Nanobody replacements against a Cellvibrionales ferredoxin

The target is a ferredoxin from Cellvibrionales, possibly a single domain of it: MIFHQVIELTKLANNKASVANLNGNEILVGVTNKGYFAVENNCPHQNKPLCGGRIRHGHISCPVHGMRFNLETGSPVGQLTNKSIKVYDARVNGDWLEVGELDE

The starting binder is a nanobody, numbered sequentially along its chain: QVQLVESGGGLVRTGGSLRLSCAASGSDFSSFRVKWYRQAPGLQREWIATILGDGIIKYASSVEGRFTGSRENEETVYLYLNNLEPEDTAVYYCEVRENGRGLDYWGQGTQVTVSS

This is the structural model for those sequences.
Amino acid sequence: MIFHQVIELTKLANNKASVANLNGNEILVGVTNKGYFAVENNCPHQNKPLCGGRIRHGHISCPVHGMRFNLETGSPVGQLTNKSIKVYDARVNGDWLEVGELDE
Amino acid sequence: QVQLVESGGGLVRTGGSLRLSCAASGSDFSSFRVKWYRQAPGLQREWIATILGDGIIKYASSVEGRFTGSRENEETVYLYLNNLEPEDTAVYYCEVRENGRGLDYWGQGTQVTVSS
């Protein structure tokens, strides 16, 4: 199980996504009332970035077409796509948010 | 404080089944990420399954098709072990990541022993 430091906790604001890098891949990280999240920065509908999307009730809306994804599971809401977004394992270690893979 | 208890282990013959449980108290468990691991004597701890939020479950290839996880309620997750083989003998642990603070919790483990 390998975790990488991606962002200091002081840079996170509630219900706001921050862009970070994980091994050369752009990810979105943040915190909601459901906890910390880390997801890929990509909406599968047209492969557009998710950054800038609104976060409400533990979901992020794609800024291009408004498709919503559960930040905890990556699951889409509605019937526009069957594709989920990739979700990472996020943990607190000291002053940092660390990110790893869910299948390790 | 979260209190975490694994249970349901025991001795079973090859081909048998067991149901393990991971019970957490003191917090809303439905928002917790749960991972199952196992550790056989002398081996490294092995990831078995991950249960996300509202029930999305991933399995290690070594157990896929034989093990099934489910979330029963806000505080309890089960792992059903079917078609058990002697190589499944291990102590089984659940790891829970607490909502809000991102803290990890481990239980004491539950022993599964599969005899020929």

Every structure and binding effect described here is a computed prediction, and none has been measured.

The first round makes R97Y/N99D in the binder's CDR3 loop. R97 forms a salt bridge with target D89, hydrogen bonds to the backbone of target A90 and lies against target R91, while N99 rests on target K34 and bonds to the backbone of target G35. Does the pair bring stronger binding than the incumbent, the best design so far? No, predicted binding weakens greatly, and no reliable binding pose emerges. Losing the positive charge opposite D89 is a plausible cause, though either replacement could contribute.

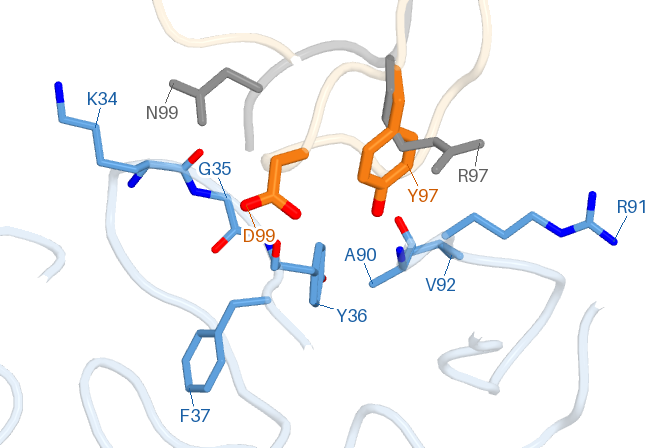
R97Y/N99D laid onto the earlier pose near target K34, G35, A90 and R91, with old side chains gray, new ones orange and target residues blue. Here and below, any dashes link polar atoms that lie close in one sampled model; the text goes by what most predictions agree on, which may be fewer bonds.

R97M/G102P replaces the same arginine along with a CDR3 glycine that only grazes target Y36, R91 and V92. Is this bad news for binding? Yes, predicted binding suffers badly, and the binder's placement becomes uncertain. Methionine cannot form a salt bridge, and proline restricts a backbone that glycine leaves flexible, but their effects cannot be separated here.

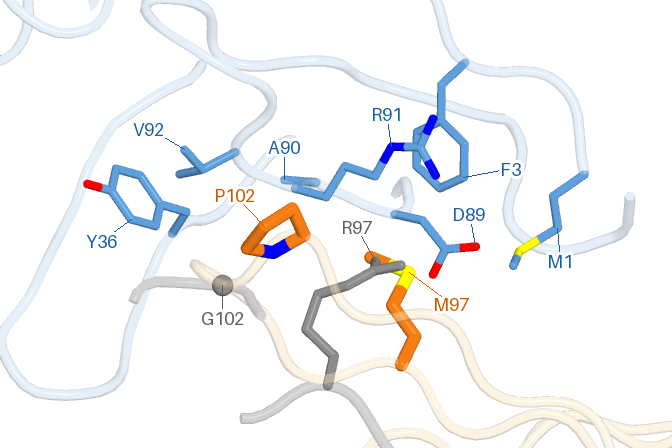
R97M/G102P beside target Y36, D89, R91 and V92.

Binder T50, in CDR2, sits against target L102 and hydrogen bonds to its backbone. Would ordering T50D give a better binder? No, the prediction is a far worse one, with no dependable pose. Aspartate probably fits poorly because it cannot donate a hydrogen bond as threonine does, and it puts negative charge beside a leucine and near the acidic target D103.

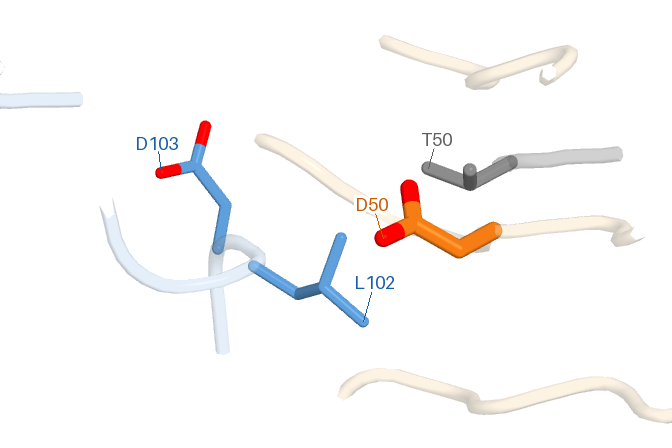
T50D beside target L102 and D103.

G102T changes only the binder glycine that brushes target Y36, R91 and V92. Should this variant be kept or dropped? Drop it, since predicted binding falls. Its pose is too uncertain to read contacts from, but the loop may need glycine's small size or backbone freedom, which neither threonine nor proline offers.

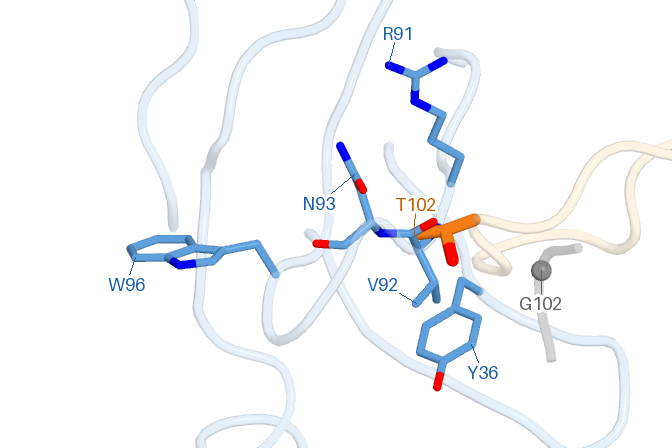
G102T laid onto the earlier pose near target Y36, R91 and V92.

R97H/G100L replaces the binder arginine paired with target D89 and a CDR3 glycine lightly touching target K34, G35 and Y36. Is binding gained or reduced? It is predicted to be reduced, and the complex has no trustworthy arrangement. Histidine is shorter than arginine and mostly uncharged at neutral pH, so it probably substitutes poorly opposite D89. The added leucine may also disturb the loop.

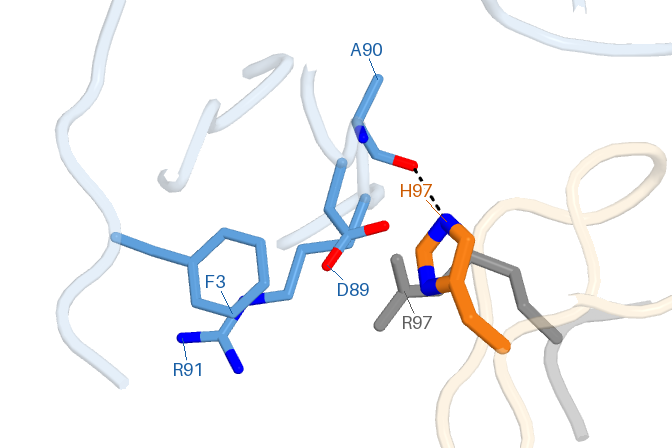
R97H beside target D89, A90 and R91.

Binder D54, in CDR2, makes only glancing contact with target N70 and T73. Which way does binding move with D54K? Predicted binding stays about flat, and the incumbent remains. The lysine finds no lasting partner. Binder G53 loses its hydrogen bond to target E72, and binder R97 loses its bond to target A90 while coming close to the like charge of target R91. The tolerance of a charge reversal suggests that position 54 contributes little in this design.

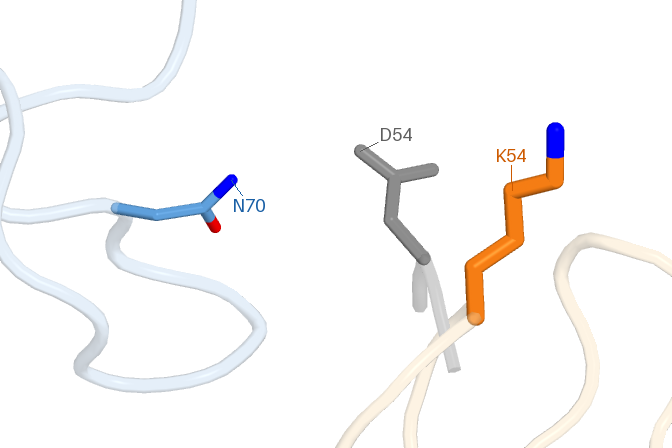
D54K beside target N70.

Binder K35, in CDR1, forms a salt bridge with target D89, bonds to the backbone of target E101 and E104, and leans on target L102. Does K35Y strengthen binding? No, modelled binding is far weaker, and no convincing pose remains. Lysine's flexible chain and charged tip seem well suited to this cluster of oxygen atoms, which a bulky, neutral tyrosine is unlikely to satisfy.

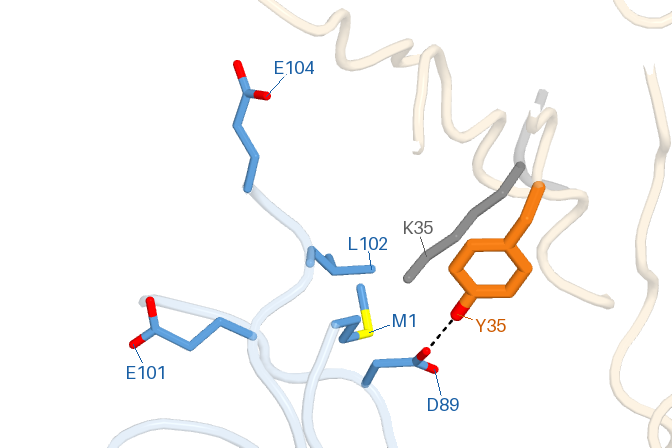
K35Y beside target D89, E101, L102 and E104.

Binder F32, also in CDR1, has no consistent contact with the target. Is F32M bad news for binding? Yes, predicted binding suffers, and the pose becomes unreliable. The contacts do not explain this, although the ring may help shape the loop that carries binder R33 and K35.

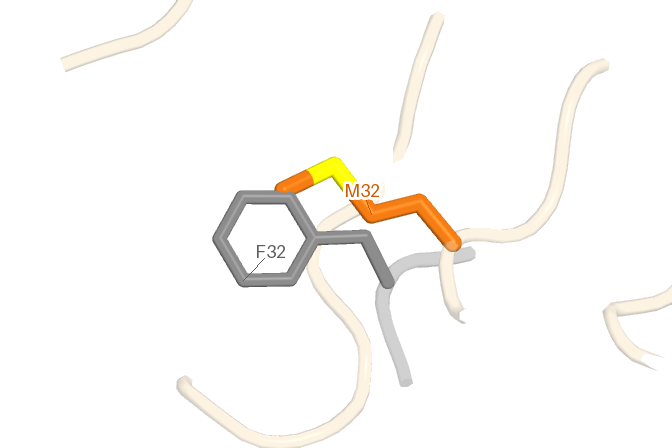
F32M, with no target residue close enough to be drawn.

S31F/N99L replaces a CDR1 serine that skims target E72 and the CDR3 asparagine that rests on target K34 and bonds to target G35. Would ordering this pair give a better binder? Yes, a far better one is predicted, and it becomes the incumbent, carrying both replacements forward.

Binder L99 still lies against target K34 but gives up the hydrogen bond, and binder F31 has no stable target contact. Elsewhere, binder F32 settles against target E72, binder D54 bonds to target N70, and binder K58 meets target L102. Leucine may suit the hydrocarbon stem of the target lysine, and the loops may seat better overall, but neither replacement can be credited alone.

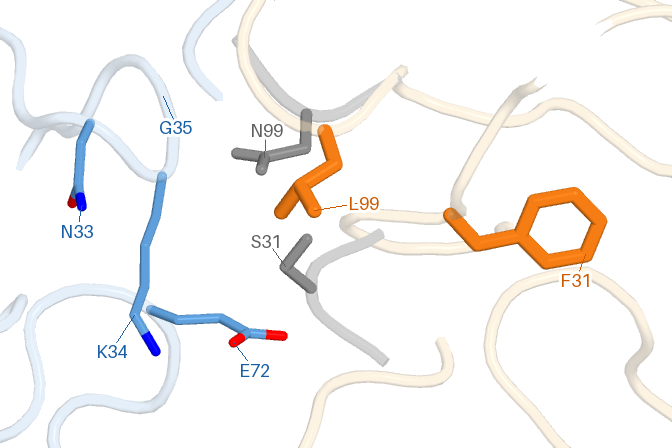
S31F/N99L beside target N33, K34, G35 and E72.

F32W/R97M enlarges the binder ring now resting on target E72 and replaces the arginine that engages target D89, A90 and R91. Keep it or drop it? Drop it, as predicted binding falls steeply. Binder W32 hardly reaches E72, and binder M97 lies against target F3 and D89 without a salt bridge. Binder R33 gains backbone bonds to target E72 and Y88, but binder D54, I56 and L99 lose their contacts with target N70, T73 and K34, respectively. The new contacts apparently cannot make up for those lost.

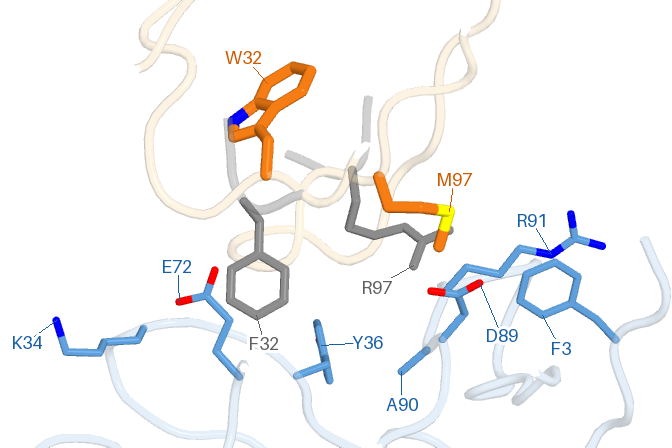
F32W/R97M beside target F3, E72, D89 and R91.

Binder L52, in CDR2, nestles against target T73 and L102. Is binding gained or reduced with L52F? The prediction is that it is reduced. The ring keeps those contacts and reaches target E72, but binder K35 loses its hold on target E101, L102 and E104. Binder D54 gains a backbone bond to E72 while bringing its own negative charge close to that glutamate. The larger side chain probably shifts the binder, trading valuable polar contacts for extra packing.

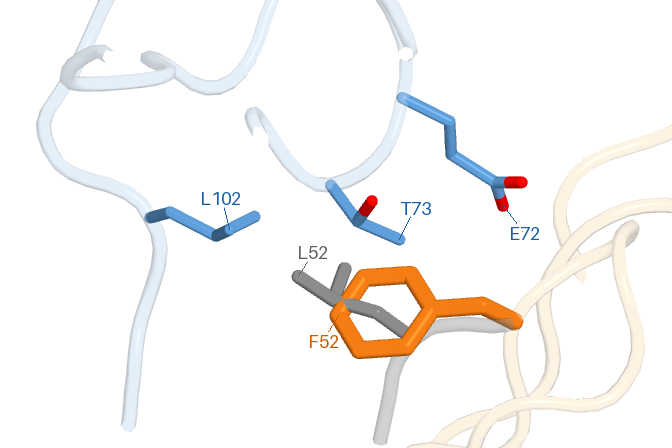
L52F beside target E72, T73 and L102.

R97Y now comes alone, replacing the binder arginine that pairs with target D89 and contacts target A90 and R91. Which direction does binding take? It is predicted to go sharply downward, with no credible pose. This isolates the cost of tyrosine at this position. Since every variant with tyrosine, methionine or histidine here fares worse, a long, positively charged side chain is the likely requirement.

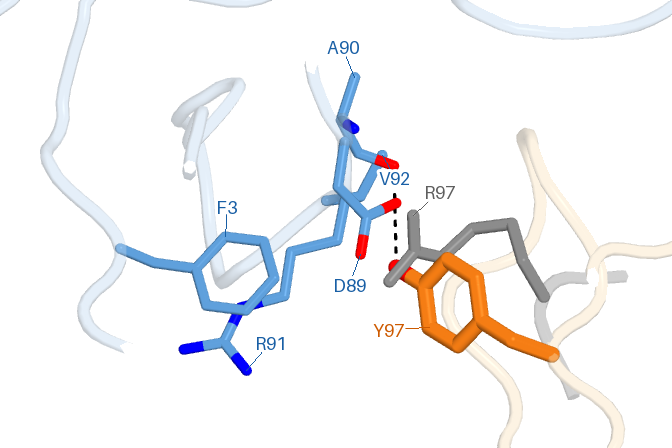
R97Y beside target D89, A90 and R91.

Binder K58, in CDR2, forms a salt bridge with target D103 in the starting design and rests on target L102 in the incumbent. Does K58V bring stronger binding? No, computed binding weakens greatly, and the pose is left in doubt. Valine is hydrophobic but probably too short to stand in for lysine's stem, and it removes a positive charge near the target's acidic tail.

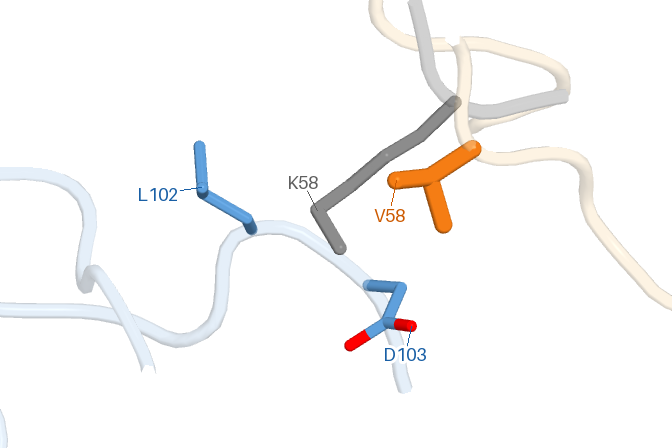
K58V beside target L102 and D103.

Binder R101, in CDR3, only brushes target Y36 and V92. Is R101T bad news for binding? No, it is good news: predicted binding rises, and the replacement joins the incumbent. Threonine touches the same residues just as lightly, so its contacts do not explain the gain. A smaller, neutral side chain may help the loop settle.

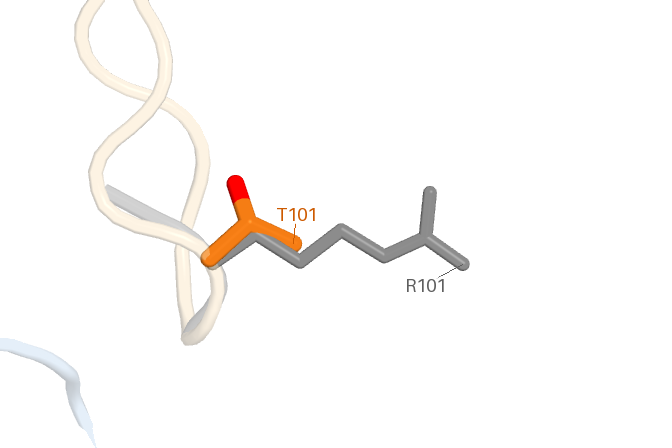
R101T, with no target residue close enough to be drawn.

L52F/G100L replaces the binder leucine on target T73 and L102 and the glycine whose backbone now bonds to that of target K34. Would ordering it give a better binder? No, a far worse one is expected. Binder F52 adds contact with target E72, while binder L100 rests on target N33 and lacks the backbone bond. Binder F32 leaves target K34 and E72, binder K35 trades its bond to target E101 for one to L102, and binder D54 nears the like charge of E72. Added bulk may be displacing the loops, though the blame cannot be divided.

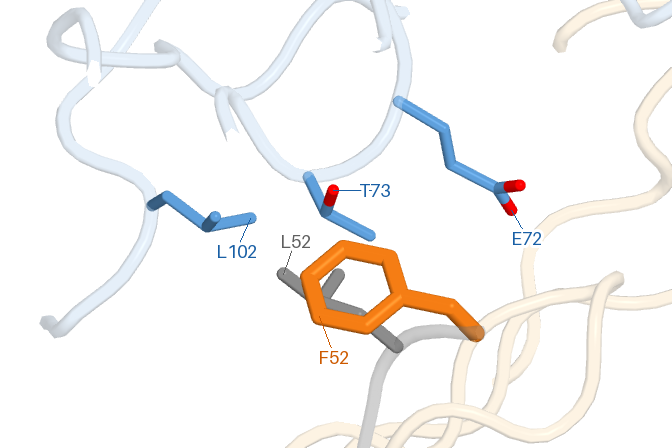
L52F beside target E72, T73 and L102.

L52F/G53T changes that same binder leucine and the neighboring glycine, whose backbone bonds to target E72. Is this variant one to keep or drop? Drop it, because modelled binding is far poorer. Binder T53 keeps the backbone bond and adds a hydrogen bond and packing with E72, which binder F52 also reaches. Yet binder F32 again comes away from target K34 and E72, and binder K35 switches from target E101 to L102. Crowding around E72 seems to cost more than the new contacts return.

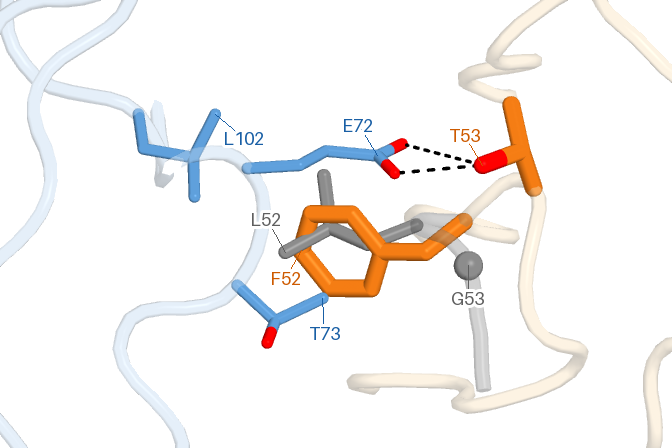
L52F/G53T beside target E72, T73 and L102.

L52F returns alone, replacing the leucine against target T73 and L102 in an incumbent that now carries R101T. Is binding gained or reduced this time? It is greatly reduced in the prediction. The ring again reaches target E72, and binder D54 approaches that like charge. Binder K35 gains a bond to target L102 but loses those to target E101 and E104, and binder T50 loses its bond to L102. Phenylalanine appears too large to preserve this network, and it could by itself account for the preceding two losses.

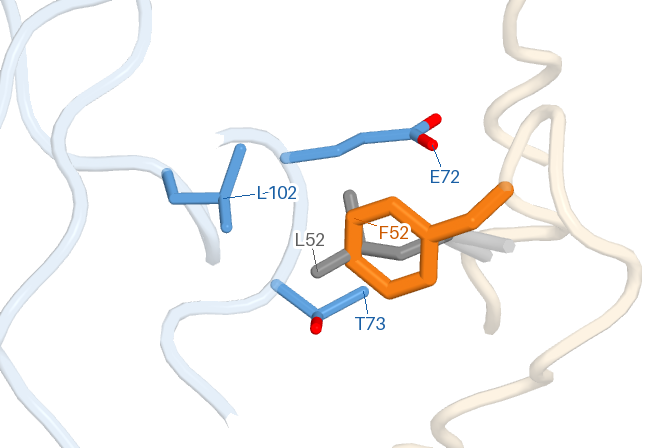
L52F beside target E72, T73 and L102.

R33H/L99E replaces a CDR1 arginine that forms a salt bridge with target D89 and the CDR3 leucine lying on target K34. Where does binding go? Predicted binding moves far downward, and no pose is well supported. Glutamate could in principle pair with K34, but any such benefit fails to show. A lost bridge to D89, lost hydrophobic packing or both may be responsible.

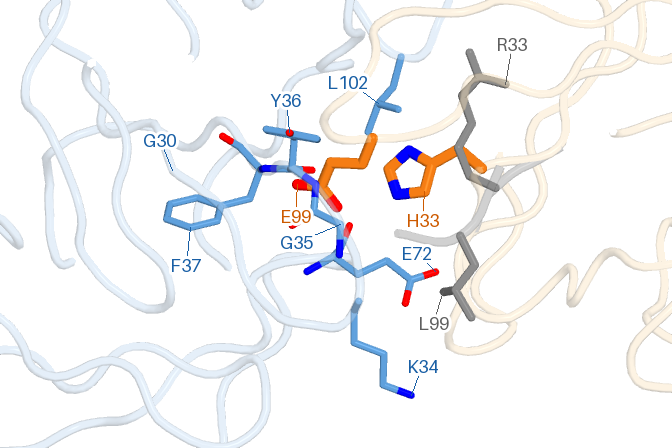
R33H/L99E laid onto the earlier pose near target K34, G35, Y36 and E72.

G53T/G100L replaces the binder glycines whose backbones bond to target E72 and K34, respectively. Does it bind more strongly than the incumbent? No, it is predicted to bind far more weakly. Binder T53 adds contacts with E72, and binder L100 lies on K34 without the backbone bond. Binder L99 gains a backbone bond to target Y36, but binder D54 moves from target N70 to T73, and binder F32 loses K34 and E72. Even with L52 intact, at least one of these positions seems to need glycine.

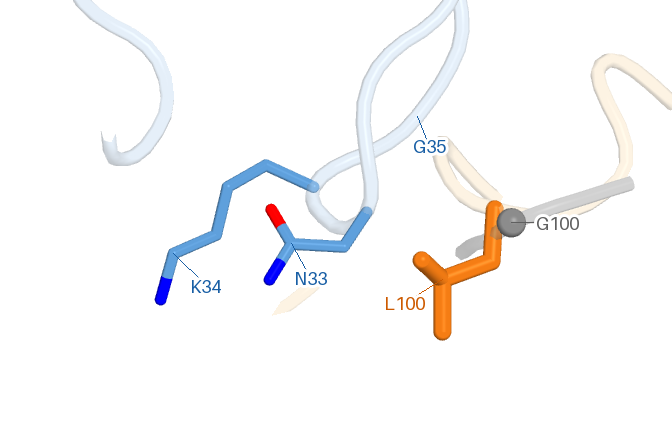
G100L beside target N33, K34 and G35.

The best design overall carries S31F/N99L/R101T, has a confidently modelled interface and is predicted to bind far better than the start: QVQLVESGGGLVRTGGSLRLSCAASGSDFSFFRVKWYRQAPGLQREWIATILGDGIIKYASSVEGRFTGSRENEETVYLYLNNLEPEDTAVYYCEVRELGTGLDYWGQGTQVTVSS

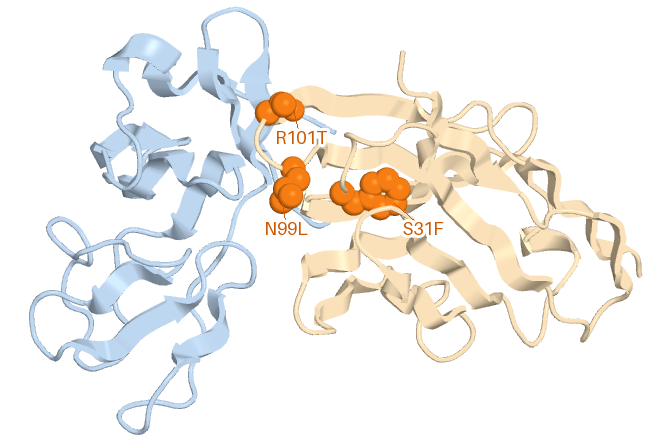
The whole final complex, with the target pale blue, the binder pale orange and the side chains that differ from the start as orange spheres.

What does this target want from a binder? The predictions favor long, positively charged side chains around target D89, supplied by binder R33, K35 and R97, with the clearest evidence for K35 and R97. Around target L102, they favor a small hydrogen bond donor at binder position 50, leucine at 52 and lysine at 58. Framework residues Y37, W47 and W106 of the binder cover the target's chain ends, though their importance is untested.

Near target K34 and E72, the predictions favor keeping binder F32 and adding F31 and L99 as a pair, with threonine preferred to arginine at binder position 101. They also favor retaining binder G53, G100 and G102, whose backbones bond to target E72, K34 and V92, respectively, although only G102 is tested alone. The changes to avoid, on these predictions, are removing positive charge around target D89, putting an acid at binder position 50, and adding bulk at position 52 or the contacting glycines, where extra local contact repeatedly comes with losses elsewhere.